# Tuning a minibinder against a Photobacterium TIGR02444 family protein

The target is a TIGR02444 family protein from Photobacterium: MPNPAPDTLTDQTQAFWEFALTHYARPGVEQACLCLQDSYQGNVNLALLLHWLDTQAQALPADALPALLAALTDTDALLSHFRQLRRELKPGLAPTAYRKLLDFELALEKRQHRDLLAALARSCPAPHPAANQLNPQPPNLANYARKLGLPDTLLNQLRGAAPEGR

The starting design is a 64-residue minibinder: EDEEEEEIAEIDDESYNGPRYRRMYLKRLARGDPAAQAIASGDAFSDEFLASQLSDILSAILSQ

Co-folded model of the target and the binder:
Amino acid sequence: MPNPAPDTLTDQTQAFWEFALTHYARPGVEQACLCLQDSYQGNVNLALLLHWLDTQAQALPADALPALLAALTDTDALLSHFRQLRRELKPGLAPTAYRKLLDFELALEKRQHRDLLAALARSCPAPHPAANQLNPQPPNLANYARKLGLPDTLLNQLRGAAPEGR
Amino acid sequence: EDEEEEEIAEIDDESYNGPRYRRMYLKRLARGDPAAQAIASGDAFSDEFLASQLSDILSAILSQ
């Protein structure tokens, strides 16, 4: 057994989770994530991962995005079924019991963060020193946005640029 | 903070509202809510944690 190798997947999942929570608190990001999901069929956790990697100047190889998309499958199915159950149960639950359902769903979101990072590690086992002086920020989120057809204003809002006057 | 139960009761969506609930979760975490702290832990995605959360849900349902 390697001498106590840190559990890097757990540590990375925690770091991504904390980044995502902090990012949601920035003006406009929550609304941008809802729009991504509802109007463009995007996955919020994948978009957050791609933005997080952009802030770390880590460029992805071209074949990583399909692997990341495939990694969403199990937790998207769990989340979809659980949301349906949560809706059906809501009328018969006290608010405190209903909150426990919401908390469980949030823990499933954290599981999706873990699954994405595991797929990233398999697709990109050595981080590339991505930014150079000609390309100071990798276009990971922008490439996903282009695939989905997002307007530039929504892309900027996902990055945390506050929407005008909202 | 006294409004938290009203905000949670208003989370009813036909689509996922995880971003909205994560904002409310941050307020609970800042107050030191033990359930919020449990999710913040580094392994709150494990099968054991998820199973324990389901058990807590069942207990809450059966006790109402």
């Amino acid at each position: 057994m390697p001498n106590p190798a840190p559990d890097t997947l757990t540590d990375q999942t925690q770091a991504f989770w904390e980044f995502a929570l902090t990012h949601y608190a920035r003006p406009g990001v929550e609304q941008a994530c809802l729009c991504l999901q509802d109007s463009y069929q995007g996955n919020v956790n994948l978009a957050l991962l791609l933005h997080w990697l952009d802030t770390q100047a880590q460029a992805l190889p071209a074949d990583a995005l399909p692997a990341l998309l495939a990694a969403l499958t199990d937790t998207d199915a769990l989340l979809s079924h659980f949301r349906q159950l949560r809706r059906e149960l809501k009328p018969g639950l006290a608010p405190t019991a209903y909150r426990k359902l919401l908390d469980f769903e949030l823990a499933l979101e954290k599981r999706q963060h873990r699954d994405l990072l595991a797929a990233l590690a398999r697709s990109c086992p050595a981080p590339h020193p991505a930014a150079n002086q000609l390309n100071p920020q990798p276009p990971n989120l922008a490439n996903y946005a282009r695939k989905l057809g997002l307007p530039d204003t929504l892309l900027n809002q996902l990055r945390g640029a506050a929407p005008e006057g909202r | 903070e006294d409004e938290e139960e009203e905000e949670i009761a208003e989370i009813d969506d036909e689509s996922y509202n995880g971003p909205r609930y994560r904002r409310m979760y941050l307020k609970r975490l800042a107050r030191g809510d033990p359930a919020a702290q449990a999710i913040a832990s580094g392994d709150a995605f494990s099968d054991e944690f998820l199973a324990s959360q389901l058990s807590d849900i069942l207990s809450a349902i059966l006790s109402q």

The target's site is mostly helical. It offers nonpolar side chains, including Leu21, Tyr24, Leu34, Leu102, Phe104 and Leu106, among charged ones such as Glu30, Arg87, Lys110 and Arg111. All structures and outcomes here are computed, and none is confirmed by experiment. Each round makes replacements in the current lead, the best binder design so far.

## Round 1: Val8, Glu19, Leu39

Are valine in place of Ile8, glutamate in place of Pro19 and leucine in place of Ile39 beneficial? No, they are predicted to be inconsequential, and the starting design stays. Val8 loses the target's Tyr98 and Arg99, and Glu19 keeps only its Tyr24. Leu39 trades target Asp103 for Leu106 and Ala107, a better nonpolar match that may offset those losses.

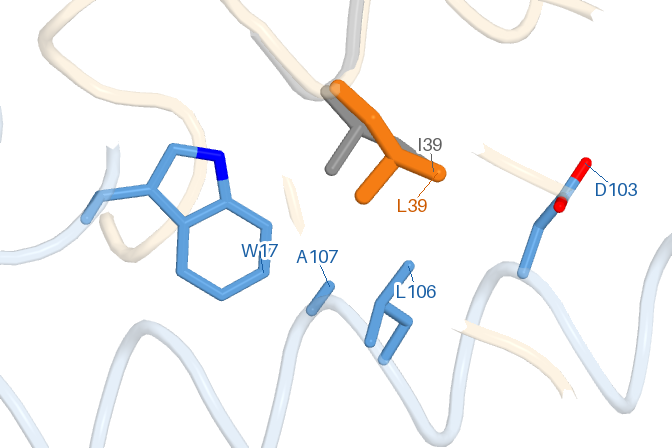
Leucine (orange) in place of Ile39 (gray), with target Trp17, Asp103, Leu106 and Ala107 (blue). Throughout, dashed lines are the polar contacts of just the one model drawn; the discussion ignores those that don't recur across predictions.

## Round 2: Leu18, Thr45

Do leucine in place of Gly18 and threonine in place of Phe45 improve, impair or maintain binding? They are predicted to improve it, and both are carried forward. Where glycine had no steady contact, Leu18 rests against target Leu102 and Glu105, plausibly burying more surface. Thr45 gives up target Thr10 and Thr13 but keeps Lys110, Arg111 and Arg114.

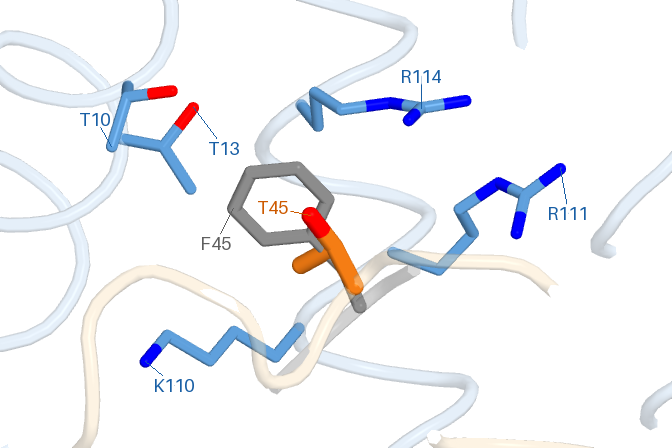
Threonine in place of Phe45, with target Thr10, Thr13, Lys110, Arg111 and Arg114.

## Round 3: Gly16, Tyr19, Leu22

Do glycine in place of Tyr16, tyrosine in place of Pro19 and leucine in place of Arg22 make a weaker binder? Yes, a far weaker one in the prediction, so the current lead stays. The variant cannot be placed reliably. Arg22 had hydrogen bonds to target Tyr24 and Asn45 and a salt bridge to Glu109, none of which a leucine side chain can supply.

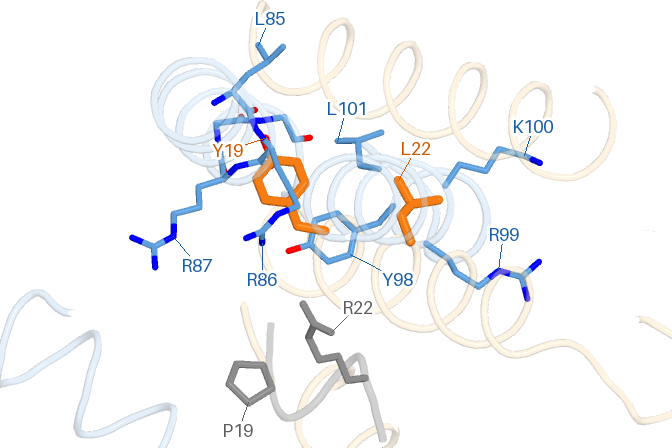
Leucine in place of Arg22 and tyrosine in place of Pro19, overlaid on the earlier pose, with target Arg86, Arg87 and Tyr98.

## Round 4: Lys18, Val50

Do lysine in place of Leu18 and valine in place of Leu50 leave binding unchanged? No, predicted binding falls sharply, and both are dropped. Lys18 leaves target Leu102 and Glu105 and only grazes Gln37. The shorter Val50 keeps target Phe104 but loses Ala107 and Leu108, so nonpolar packing thins in two places.

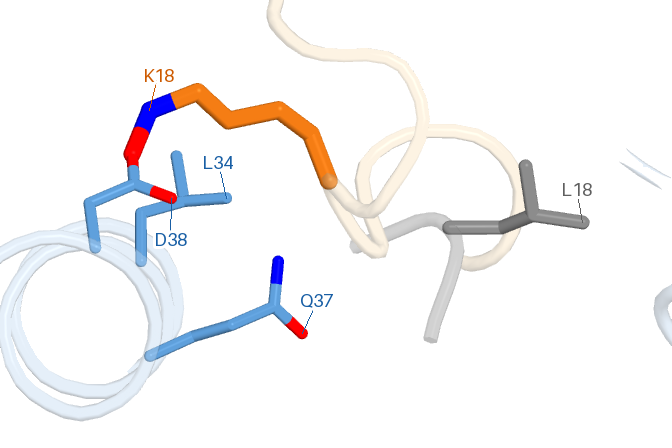
Lysine in place of Leu18, the old binder overlaid on the new pose, with target Leu34, Gln37 and Asp38.

## Round 5: Leu13, Lys22, Thr56

Do leucine in place of Asp13, lysine in place of Arg22 and threonine in place of Asp56 give better affinity? No, predicted affinity is poorer, and the current lead stands. Lys22 stays positive yet loses arginine's polar bonds to target Tyr24, Asn45 and Glu109, suggesting that charge alone is insufficient. Leu13 loses a backbone hydrogen bond to target Arg87, while Thr56 settles against target Lys100.

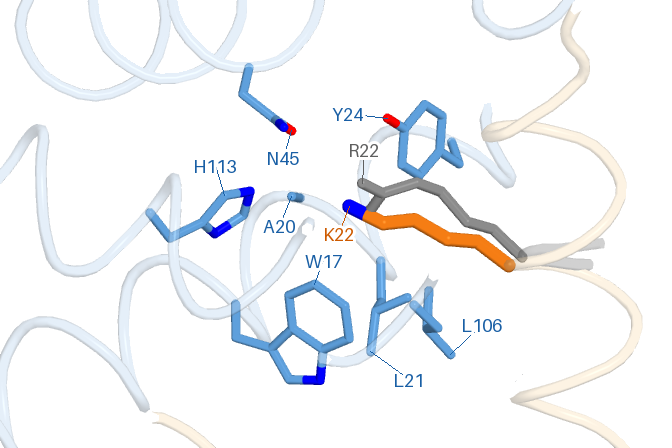
Lysine in place of Arg22, with target Trp17, Leu21, Tyr24, Asn45 and Leu106.

## Round 6: Gly16, Phe19, Leu39

Is the binder stronger or weaker with glycine in place of Tyr16, phenylalanine in place of Pro19 and leucine in place of Ile39? Stronger, by prediction, and it becomes the current lead. Phe19's ring adds target Tyr24 and Cys33 to Glu30 and Leu34, and Leu39 again finds target Leu106 and Ala107. These gains may outweigh Tyr16's lost packing against target Leu79 and Arg83.

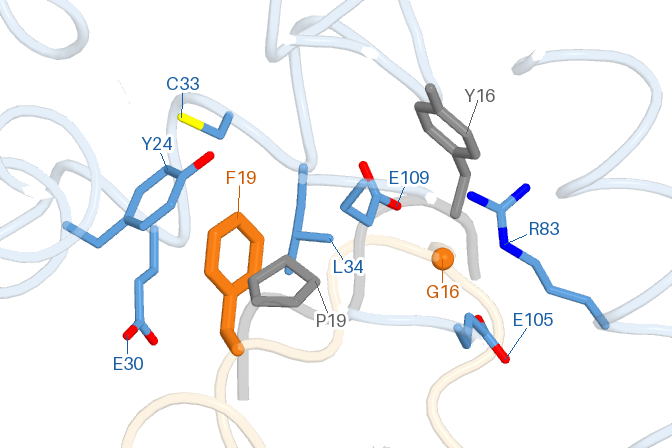
Phenylalanine in place of Pro19 and glycine in place of Tyr16, with target Tyr24, Cys33, Leu34 and Arg83.

## Round 7: Val15, Val22, Met50

Can valine in place of Ser15, valine in place of Arg22 and methionine in place of Leu50 be regarded as beneficial? No, they are predicted to be highly detrimental, and none is kept. No trustworthy bound arrangement emerges. Valine may be too short to span target Trp17, Leu21, Tyr24 and Leu106 as Arg22 does.

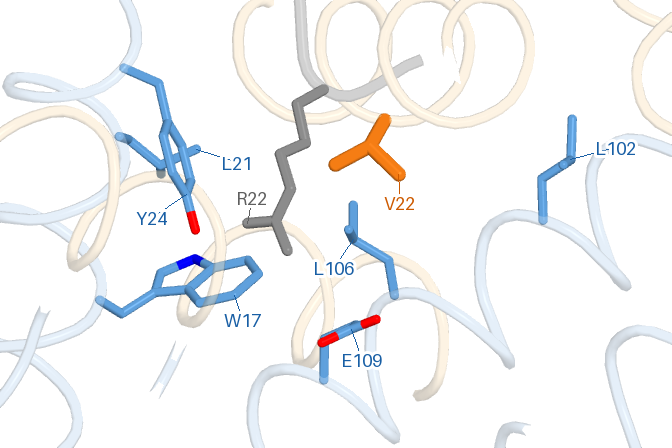
Valine in place of Arg22, overlaid on the earlier pose, with target Trp17, Leu21, Tyr24 and Leu106.

## Round 8: Ala8, Leu19, Ile39

What would you estimate for alanine in place of Ile8, leucine in place of Phe19 and isoleucine in place of Leu39? They are expected to impair binding and are set aside. Ile8 covered target Pro95, Tyr98, Arg99 and Leu102, whereas alanine only brushes the last. Ile39 shifts back to target Asp103. Leu19 remains well packed, so the other two replacements seem the likelier causes.

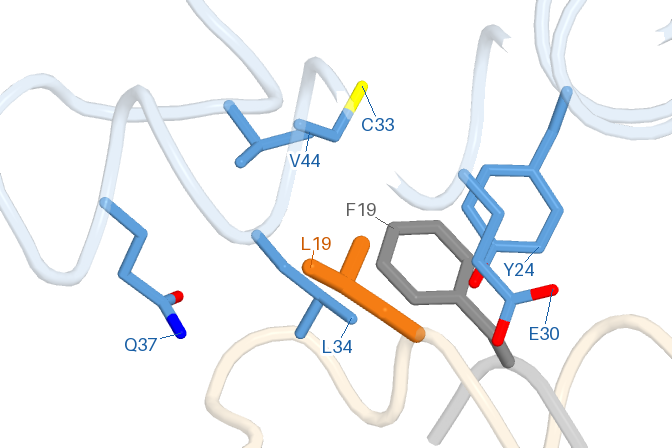
Leucine in place of Phe19, with target Tyr24, Cys33, Leu34 and Val44.

## Round 9: Arg26, Gly44

Do arginine in place of Leu26 and glycine in place of Ala44 weaken the binder? Yes, modelled binding is weaker, so neither stays. Local contacts explain little, as Arg26 still lies against target Leu21 and Ala44 hardly met the target. Elsewhere, Leu18 loses target Leu102 and Arg22 loses target Trp17.

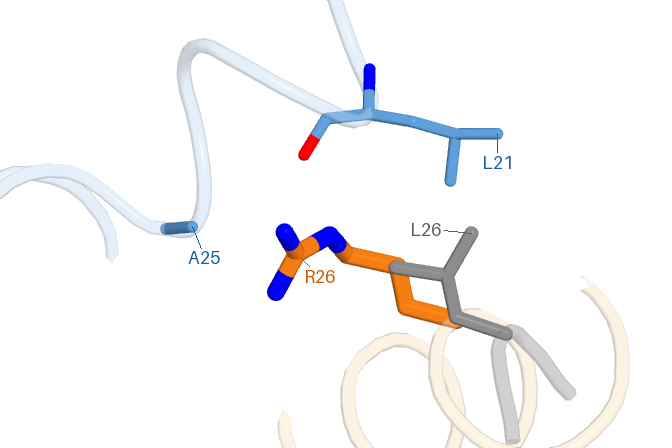
Arginine in place of Leu26, with target Leu21 and Ala25.

## Round 10: Trp11, Trp12, Arg19

Is binding unchanged with tryptophan in place of both Ile11 and Asp12, and arginine in place of Phe19? No, computed binding drops steeply, and the current lead remains. Trp11 loses backbone hydrogen bonds to target Lys90 and Tyr98, perhaps because two bulky rings displace the binder's loop. Arg19 gains a backbone hydrogen bond with target Tyr24 but packs only against Leu34.

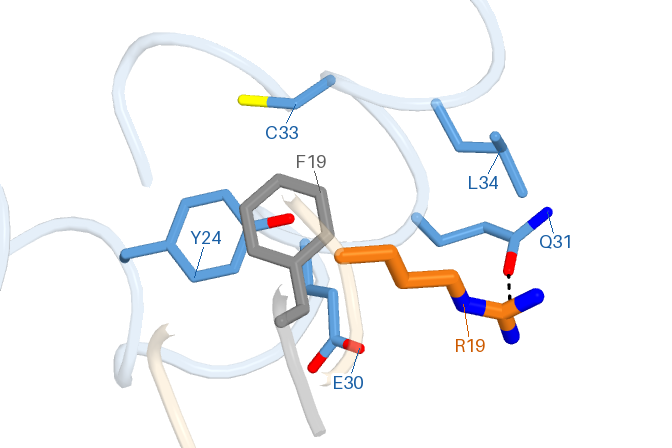
Arginine in place of Phe19, with target Tyr24, Glu30, Cys33 and Leu34.

## Round 11: Arg17, Asn39, Leu64

Is affinity better with arginine in place of Asn17, asparagine in place of Leu39 and leucine in place of Gln64? No, it is predicted to be far poorer, and all are discarded. Arg17 forms a salt bridge with target Glu109 but sits near the target's positive Arg83. Polar Asn39 gives up target Leu106 and Ala107, and Leu64 loses hydrogen bonds to the target backbone at Gly92 and Ala94.

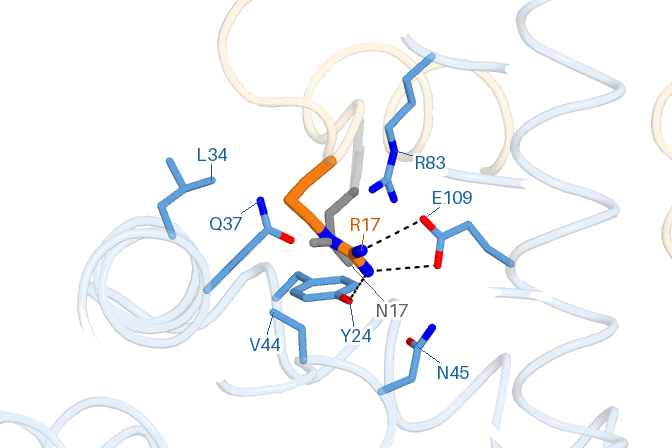
Arginine in place of Asn17, with target Leu34, Val44, Arg83 and Glu109.

## Round 12: Ala8, Ser45

Is the variant with alanine in place of Ile8 and serine in place of Thr45 stronger or weaker? It is modelled as weaker and goes no further. Ala8 has no lasting contact, and nearby backbone hydrogen bonds to target Lys90 and Tyr98 vanish, suggesting that Ile8 anchors the binder's first helix. Ser45 loses a backbone hydrogen bond to target Arg114.

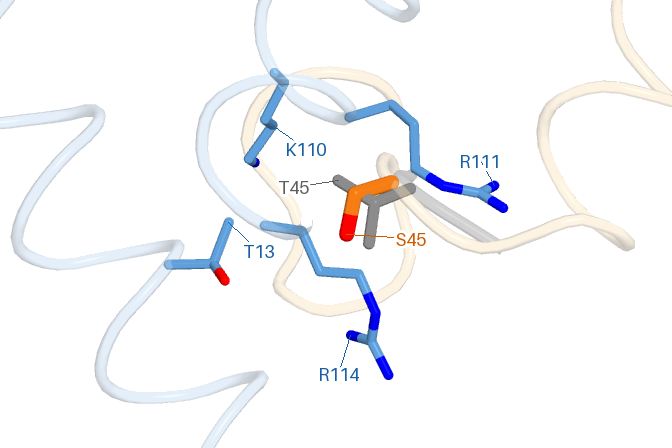
Serine in place of Thr45, with target Thr13, Lys110, Arg111 and Arg114.

## Round 13: Pro19, Phe45

Do proline in place of Phe19 and phenylalanine in place of Thr45 benefit engagement of the target? No, they are inconsequential in the prediction, so the current lead holds. Pro19 loses target Cys33, while Phe45 regains target Thr10 and Thr13. Since both restore starting residues, the earlier gains may owe more to binder positions 16, 18 and 39.

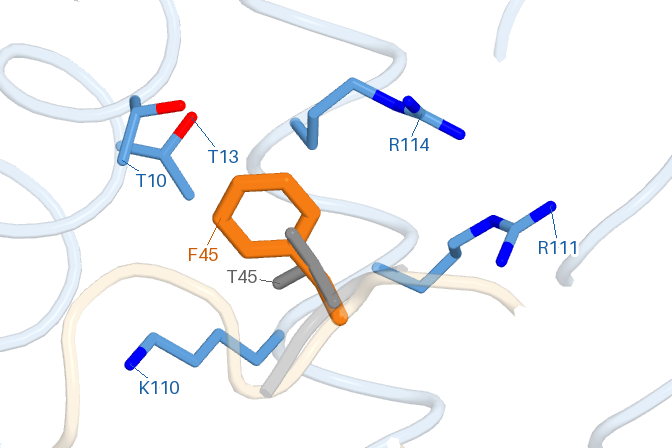
Phenylalanine in place of Thr45, with target Thr10, Thr13, Lys110, Arg111 and Arg114.

## Round 14: Ser19, Tyr47, Gln50

Will serine in place of Phe19, tyrosine in place of Asp47 and glutamine in place of Leu50 improve, impair or maintain binding? They are predicted to impair it greatly and are not kept. Small Ser19 misses target Cys33 and Leu34, and Tyr47 forfeits the salt bridge to target Arg111. Gln50 exchanges packing against target Phe104, Ala107 and Leu108 for hydrogen bonds, probably a poor trade on a nonpolar patch.

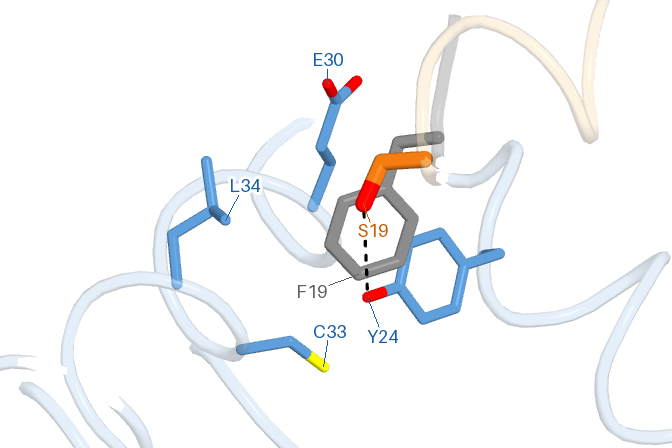
Serine in place of Phe19, with target Tyr24, Glu30, Cys33 and Leu34.

## Round 15: Leu11, Gly44, Ser45

Do leucine in place of Ile11, glycine in place of Ala44 and serine in place of Thr45 make the binder weaker? Yes, predicted binding is weaker, and the current lead stays. Leu11 loses target Tyr98 and Leu102, and Ser45 no longer packs against target Arg111. Gly44 changes little in contact, though it may loosen its loop.

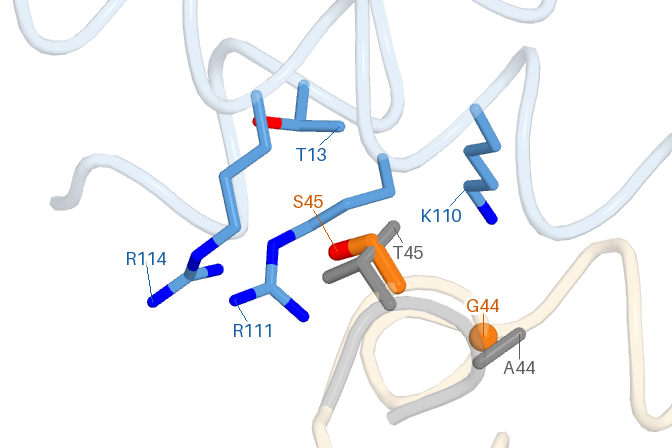
Serine in place of Thr45 and glycine in place of Ala44, with target Lys110, Arg111 and Arg114.

## Round 16: Val8, Glu19

Do valine in place of Ile8 and glutamate in place of Phe19 leave binding as it is? No, computed binding goes down, and both are dropped. Val8 loses target Pro95 and Leu102. Glu19 hydrogen-bonds to target Tyr24 but abandons Cys33 and Leu34. Both were tolerated in round 1, where the arrival of Leu39 may have masked their cost.

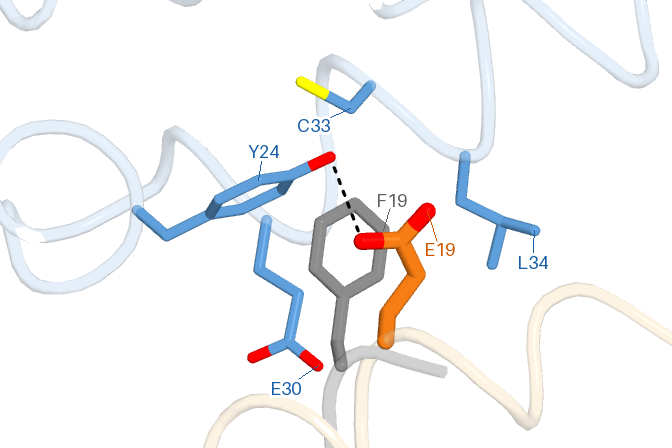
Glutamate in place of Phe19, with target Tyr24, Glu30, Cys33 and Leu34.

## Round 17: Leu15, Tyr19, Ser45

Do leucine in place of Ser15, tyrosine in place of Phe19 and serine in place of Thr45 raise affinity? No, predicted affinity is much poorer, so none is adopted. Tyr19 retains only target Tyr24, perhaps because its hydroxyl fits badly where phenylalanine sat. Leu15 loses a backbone hydrogen bond to target Gln37, and Ser45 loses packing against target Lys110 and Arg111.

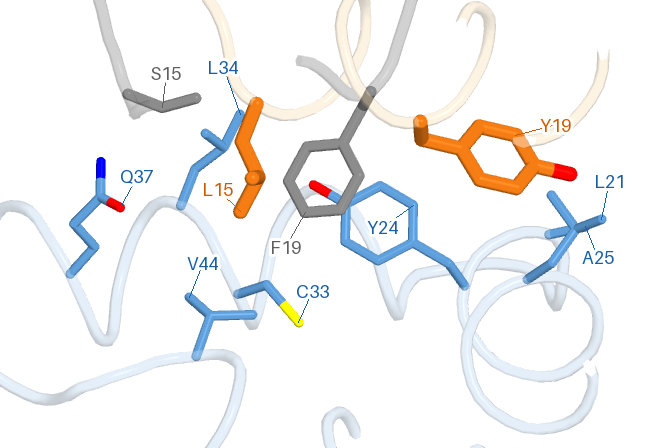
Tyrosine in place of Phe19 and leucine in place of Ser15, with target Tyr24, Cys33, Leu34 and Gln37.

## Round 18: Tyr19, Leu22, Gly44

Is binding stronger or weaker with tyrosine in place of Phe19, leucine in place of Arg22 and glycine in place of Ala44? Far weaker, as modelled, and the current lead stands. Tyr19 keeps target Tyr24 and gains Val44 but leaves Glu30, Cys33 and Leu34. Leu22 misses target Trp17, probably for lack of reach.

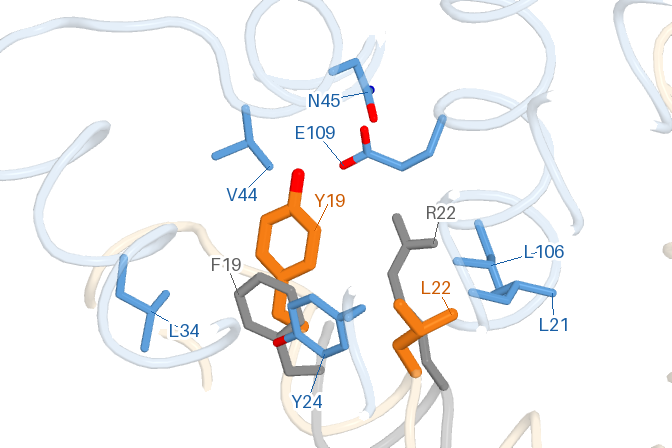
Tyrosine in place of Phe19 and leucine in place of Arg22, with target Leu21, Tyr24, Val44 and Leu106.

## What this target wants

The best design overall comes from round 6: EDEEEEEIAEIDDESGNLFRYRRMYLKRLARGDPAAQALASGDATSDEFLASQLSDILSAILSQ

It differs from the start at Gly16, Leu18, Phe19, Leu39 and Thr45, and is predicted to bind far better.

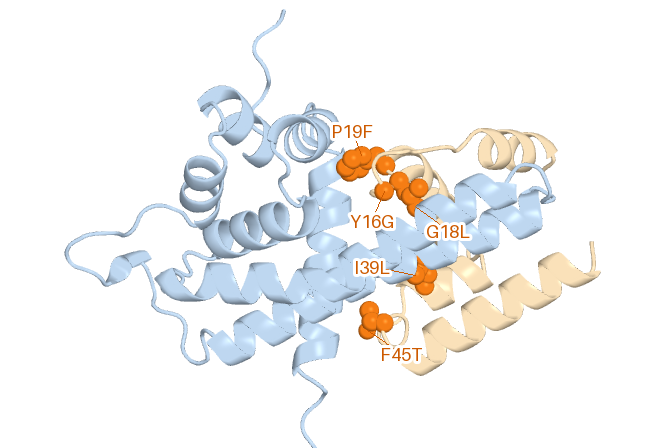
The final complex, with the target pale blue, the binder pale orange and side chains that differ from the start as orange spheres.

Because replacements always come in groups, preferences at single positions are inferences. The predictions favor substantial nonpolar side chains along the binder: Ile8 against target Tyr98, Ile11 and Leu18 against target Leu102, Leu39 against target Leu106 and Ala107, and Leu50 against target Phe104 and Leu108. They also favor the long Arg22, since every variant lacking it fares worse. Binder position 19 accepts phenylalanine or proline, and position 45 threonine or phenylalanine, at least in the pairings tried.

Around this packing, the predictions favor keeping the salt bridge from Asp47 to target Arg111 and the backbone hydrogen bonds to target Lys90 and Lys110. In the binder, they argue against alanine at 8, lysine at 18, tyrosine, serine or arginine at 19, glycine at 44, serine at 45, and polar side chains at 39 or 50.